# Nanobody substitutions against an FeS cluster biogenesis domain-containing protein

A lone tyrosine stands out in this site on the FeS cluster biogenesis domain-containing protein of Eubacterium ventriosum, among strands bearing hydrophobic side chains and loops rich in aspartate. The binder is a 113-residue nanobody (VHH). All structures and binding calls here come from computation, not experiment.

Target sequence: MNIVEAKKLLDDAVKNERVVIFRLRNSSGKNLDVSFNGKITQVQVSENNITIYTTNEDDLVSFDYDYINGTNGKDYSKINFNTNDICLTVNIKH

Starting nanobody: QVQLVESGGGLVQPGRSLRLSCAASGYKGRILRMAWYRQAPGKQRELVASIYINGYTKYADSVKGRFTISRDNGKNTVYLQMNSLKPEDTAVYYCNVGGEKYWGQGTQVTVSS

In silico complex, binder last:
């Protein structure tokens, strides 16, 4: 999965007004995981950054990444935005 | 709308320290990433340091060991402690949230003898 594929999944979630689950996690486990959800309204991409806006709780999700992986499943899609040390996971329930 | 207010810039001699602050006002939700960028005359804006809501930090190589980023999540405020300042640190320093969307007006840091 690359950024173009990831953006298509996220844009579809915007169009369909889906609530997604965000999880911020360290590879080392030293920092606490942070998890929250929100209905996404806009997705912006720039070089090695993803920025996602929500209406629920008015969160501002911005993350610098090195690479992307994930799964586009029938019932659930998962997108991992990765660095060596930290990952932002976006779970989309279809 | 997010409004970013920077403070703490100034003119200092090499080897001295400054502490920058930036408060994100008018915002109610979680801000996952807060960052400091800088731009010197005739150069592109560059990342100095970033900090995530869980405490993870990243630094530009040119400032590692000299600068420390921190945040107060209760106040949505990010700080940059700049130690051992060098003339090459001279720039306008910008606070950033939301990737490319929200920027402060900038605060000038000048390091000169």
């Amino acid at each position: 999965m690359n950024i173009v594929e990831a953006k298509k999944l996220l844009d579809d979630a915007v169009k369909n007004e889906r609530v997604v689950i965000f999880r911020l996690r360290n590879s080392s486990g030293k920092n606490l995981d942070v998890s929250f959800n929100g209905k996404i309204t806009q997705v912006q991409v720039s070089e090695n950054n993803i920025t996602i806006y929500t209406t629920n709780e008015d969160d501002l999700v911005s993350f610098d990444y090195d690479y992307i992986n994930g799964t586009n499943g029938k019932d659930y899609s998962k997108i991992n935005f990765n660095t060596n040390d930290i990952c932002l996971t976006v779970n989309i329930k279809h | 709308q997010v409004q970013l207010v920077e403070s703490g810039g100034g003119l200092v001699q090499p080897g001295r320290s400054l502490r920058l602050s930036c408060a994100a006002s008018g915002y109610k939700g979680r801000i996952l990433r807060m960052a400091w960028y800088r731009q010197a005359p005739g150069k592109q804006r560059e990342l100095v340091a970033s900090i995530y809501i869980n405490g993870y930090t990243k630094y530009a190589d040119s400032v590692k060991g000299r600068f420390t980023i921190s945040r107060d999540n209760g106040k949505n405020t990010v700080y940059l402690q700049m130690n051992s300042l060098k003339p090459e640190d001279t720039a306008v320093y910008y606070c950033n949230v939301g990737g490319e969307k929200y920027w402060g007006q900038g605060t000038q840091v000048t390091v000169s003898s």

Numbering runs sequentially along each chain and follows no antibody scheme. Every substitution is in the nanobody, and each mutant is built on and compared with the running best, initially the starting design.

## Y52F

Y52, in CDR2, rests against target L24, F63 and I86 and hydrogen bonds to the backbone of target D64. Once Y52F is considered, binding is expected to fall sharply. The mutant finds no dependable placement on the target. Phenylalanine lacks only the hydroxyl, which suggests that the hydrogen bond helps anchor the loop.

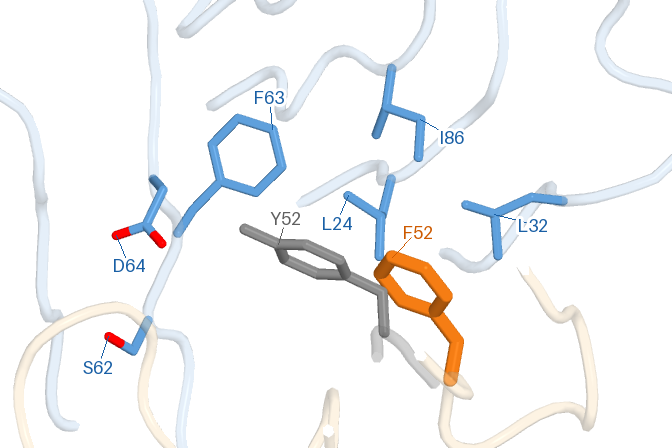
Y52F beside target L24, F63, D64 and I86, with the old side chain gray, the new one orange and target residues blue. Dashes in these pictures mark polar contacts in a single prediction; the text follows the consensus of the predictions, so the two can differ.

## R30I

R30, in CDR1, touches target F36, forms a salt bridge with D59 and makes backbone hydrogen bonds to D59 and L60. The predicted effect of R30I is weaker binding. Isoleucine keeps the F36 contact and the backbone bond to D59, but loses the salt bridge and the L60 bond. New polar contacts from binder S50 and K58 apparently cannot replace a positive charge at this acidic loop.

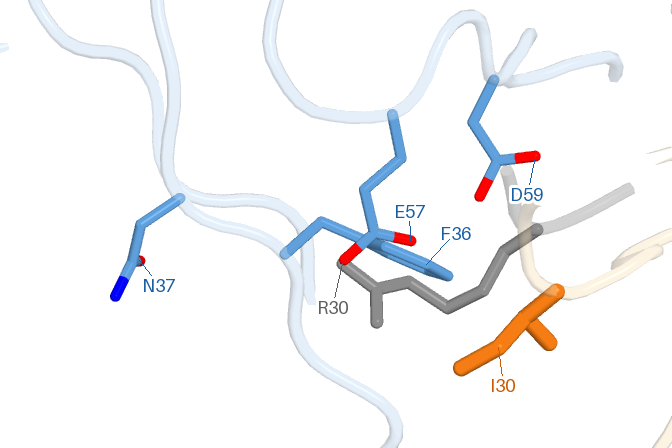
R30I near target F36, N37, E57 and D59.

## G55T

G55, in CDR2, only grazes target N31. With G55T, the nanobody is predicted to grip the target less well. Threonine brushes target L32, while binder Y52 and N54 lose target L24 and binder I53 trades target V34 for L32. The loop may need glycine's backbone freedom to seat these neighbors.

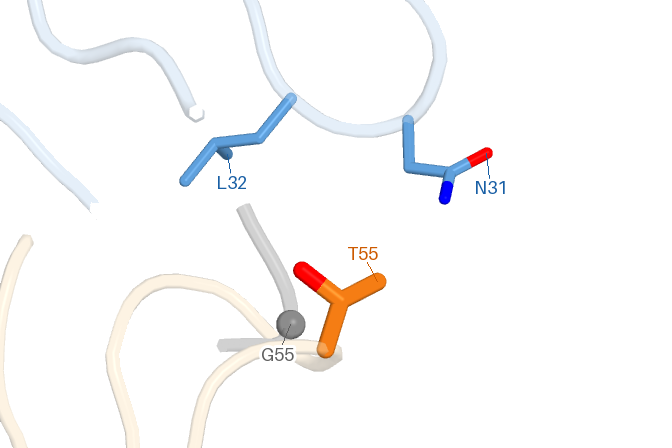
G55T near target N31 and L32.

## I53H

I53, in CDR2, leans on target V34. With histidine in its place, binding is expected to decrease greatly. No reliable complex emerges, perhaps because a polar ring is a poor partner for valine.

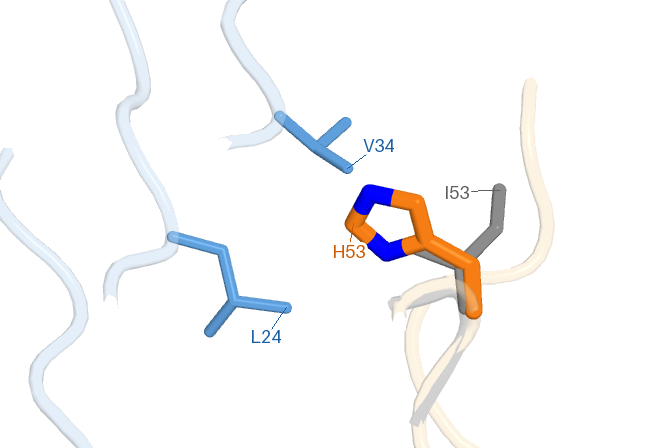
I53H laid onto the earlier design's pose, near target L24 and V34.

## Y52D

The Y52 ring lies against target L24, F63 and I86, with its hydroxyl bonded to the D64 backbone. The expected effect of Y52D is much weaker binding. The mutant's position on the target is uncertain. Aspartate, like phenylalanine, presumably cannot make tyrosine's hydrogen bond, and it also brings a charge to a hydrophobic patch.

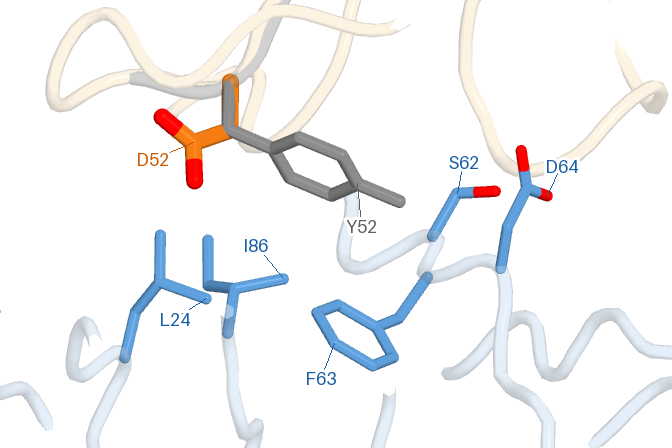
Y52D laid onto the earlier design's pose, near target L24, F63, D64 and I86.

## K101F

K101, in CDR3, lies against target Y53. With K101F, the modelled grip is far worse. No trustworthy pose results, and the contacts do not explain why, since phenylalanine could in principle pair with a tyrosine.

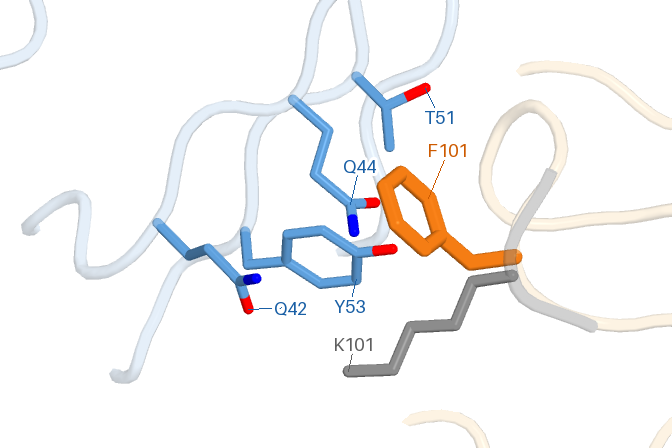
K101F laid onto the earlier design's pose, near target Q42, Q44, T51 and Y53.

## G99Y

G99, in CDR3, hydrogen bonds through its backbone to target S62. Once G99Y is considered, binding is expected to drop steeply. The nanobody has no convincing placement. A backbone this close to the target's strand probably leaves little room for a side chain.

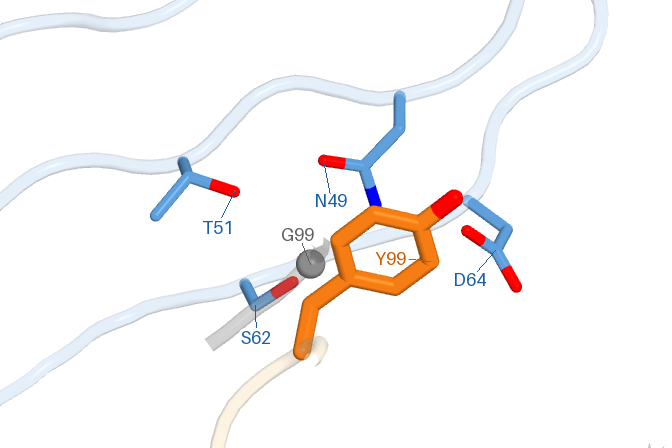
G99Y near target N49, T51, S62 and D64.

## Y27R

Y27, in CDR1, touches target D59 and L60 and hydrogen bonds to the backbones of D58, D59 and L60. The predicted effect of Y27R is stronger binding. Arginine lies along target Y53, D58 and L60, keeps a hydrogen bond to the D58 backbone and adds a salt bridge with D58. Binder L32 also gains target F63. Matching the acidic loop's charge plausibly outweighs the lost hydrogen bonds. The Y27R mutant becomes the running best.

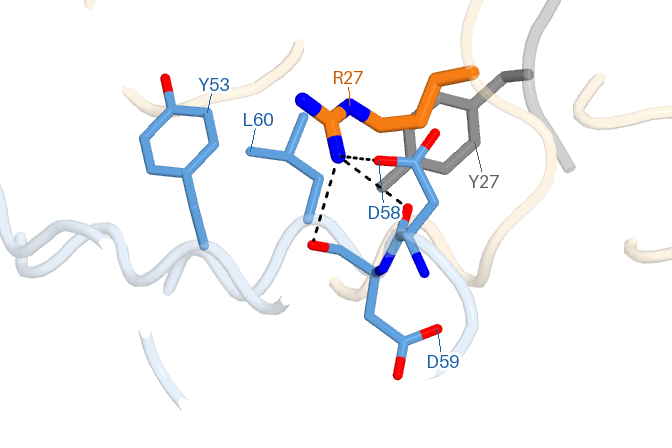
Y27R beside target Y53, D58, D59 and L60.

## N54T

In the new running best, N54 of CDR2 contacts target L24 and V34. With N54T, the predicted grip is worse. Threonine keeps both partners, but binder L32 loses target F63 and L88, and binder R27 loses target Y53. The branched side chain may shift how the whole nanobody sits.

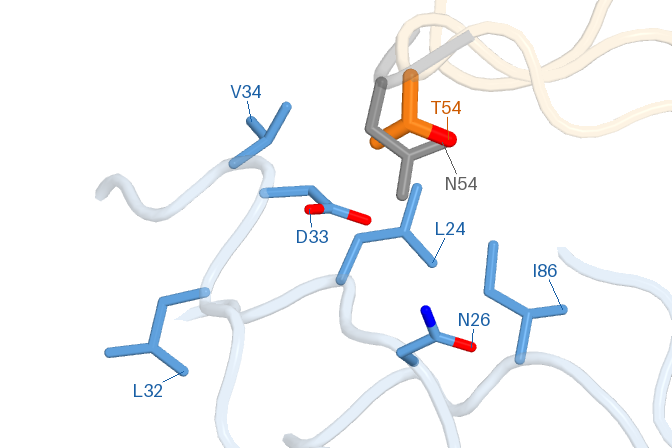
N54T near target L24, L32, V34 and I86.

## G98V

G98, in CDR3, makes only glancing contact with target T51, L60 and S62. When it becomes valine, binding is expected to decrease greatly. No credible complex forms, possibly because the gap over these strand residues is too narrow for a side chain.

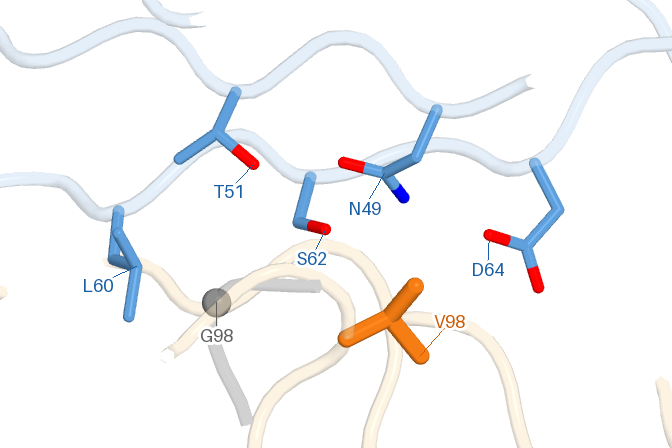
G98V laid onto the earlier design's pose, near target T51, L60 and S62.

## Y102I

Y102, in CDR3, sits against target L60. The computed effect of Y102I is that binding strengthens. Isoleucine contacts target Y53 instead, and binder R33 regains a contact with target S62, although binder V97 loses L60 and binder K101 loses a hydrogen bond to Y53. A compact hydrophobic side chain may let CDR3 settle better on the strands. The Y27R/Y102I mutant is now the running best.

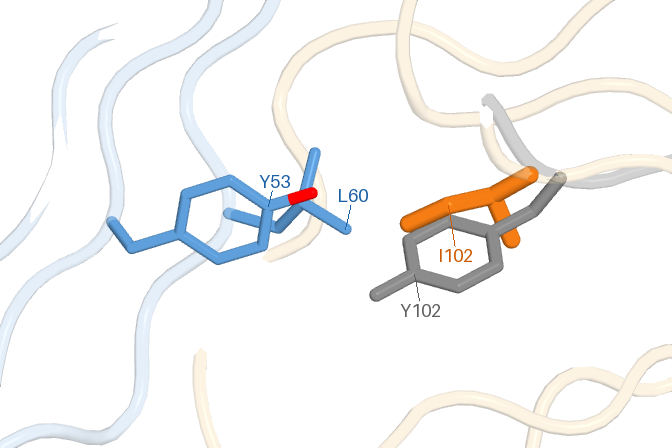
Y102I beside target Y53 and L60.

## G99A

G99 still makes its backbone hydrogen bond to target S62. With G99A, the nanobody is predicted to hold the target far less well. That bond survives, but binder R33 and Y52 lose contacts with target D64, and binder I53 leaves target V34. Taken with G99Y, this suggests that even a methyl group here disturbs the wider fit.

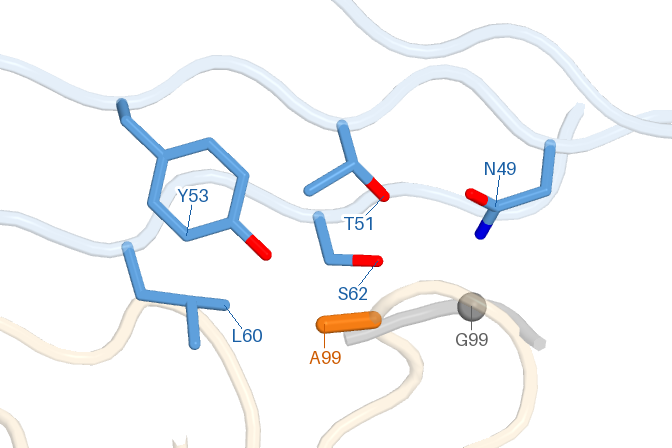
G99A near target T51, Y53, L60 and S62.

## R33E

R33, in CDR1, touches target S62 and forms a salt bridge with D64. Once R33E is considered, binding is expected to fall far below that of the running best. The mutant lacks a dependable pose. Reversing the charge probably turns attraction to D64 into repulsion.

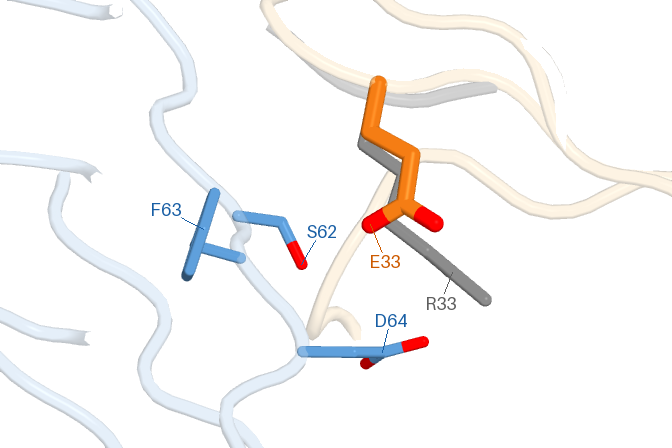
R33E laid onto the earlier design's pose, near target S62, F63 and D64.

## G98N

G98 skims target T51, L60 and S62. The predicted effect of G98N is far weaker binding. As with valine, no reliable placement appears. Since polar and nonpolar replacements fare alike, space or backbone shape is the likelier constraint.

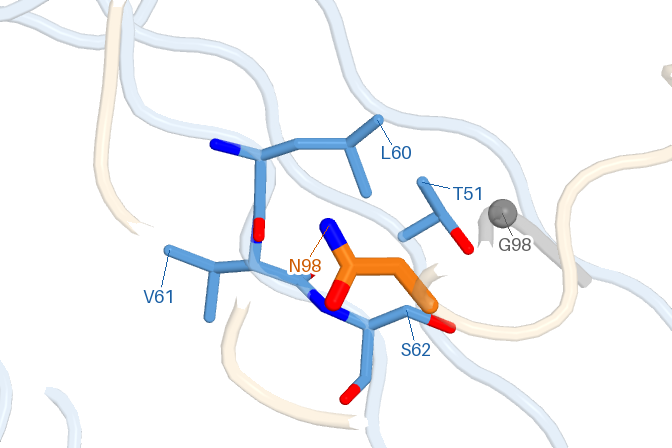
G98N laid onto the earlier design's pose, near target T51, L60, V61 and S62.

## I53N

I53 supplies a hydrophobic contact with target V34. With I53N, the computed grip is much poorer. The complex is again left uncertain. Asparagine and histidine are both polar, so this spot appears to call for a nonpolar side chain.

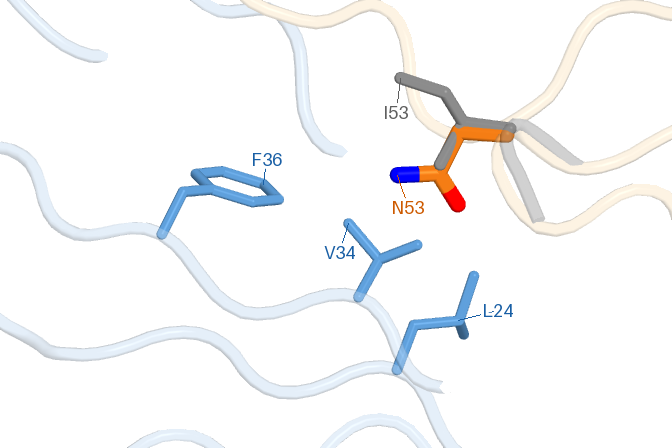
I53N laid onto the earlier design's pose, near target L24, V34 and F36.

## G55D

G55 lies at the rim of the interface, just brushing target N31. With aspartate here, binding is expected to decrease sharply. The new residue makes no lasting target contact, while binder L32 loses target L88 and binder R33 loses its close fit against target S62 and D64. As with G55T, the harm seems indirect, perhaps through a change in the shape of CDR2.

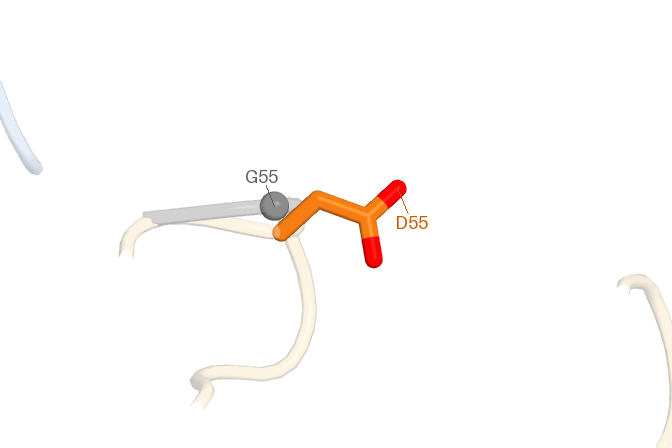
G55D with the old binder laid onto the new pose, where no target residue is close enough to be drawn.

## The overall best design

The overall best is Y27R/Y102I. It is predicted to bind far better than the starting design, and its interface is modelled with confidence.

Final nanobody: QVQLVESGGGLVQPGRSLRLSCAASGRKGRILRMAWYRQAPGKQRELVASIYINGYTKYADSVKGRFTISRDNGKNTVYLQMNSLKPEDTAVYYCNVGGEKIWGQGTQVTVSS

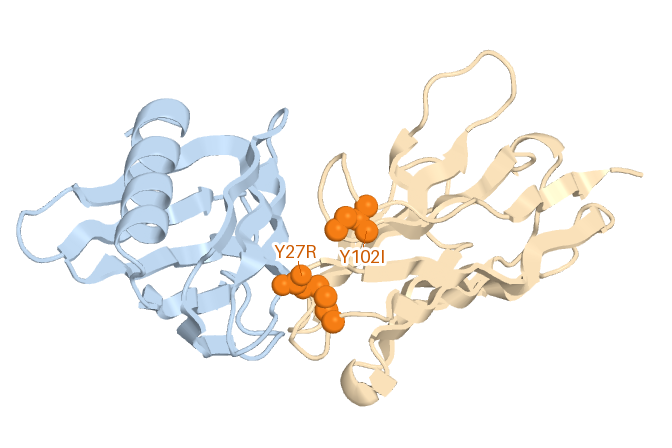
The whole final complex, with the target pale blue, the binder pale orange and the side chains changed by Y27R/Y102I as orange spheres.

## What the target wants from a binder

The predictions favor positive charge opposite the target's aspartates: binder R27 at D58, R30 at D59 and R33 at D64. The CDR1 backbone adds hydrogen bonds along target D58 to L60.

They also favor covering the hydrophobic patch. Binder L32, never substituted here, contacts target L24, F36, V61, F63 and L88. Beside it, binder position 52 does best as tyrosine, with both a ring for the patch and a hydroxyl for the target's D64 backbone, and position 53 as a nonpolar residue against target V34. At position 102, isoleucine against target Y53 is preferred to tyrosine.

The predictions argue against adding side chains at binder G55, G98 and G99, losing the positive charge at 30 or 33, and placing polar residues at 53. Binder N54 and K101 are also better kept than changed to threonine and phenylalanine respectively, though the reasons are less clear.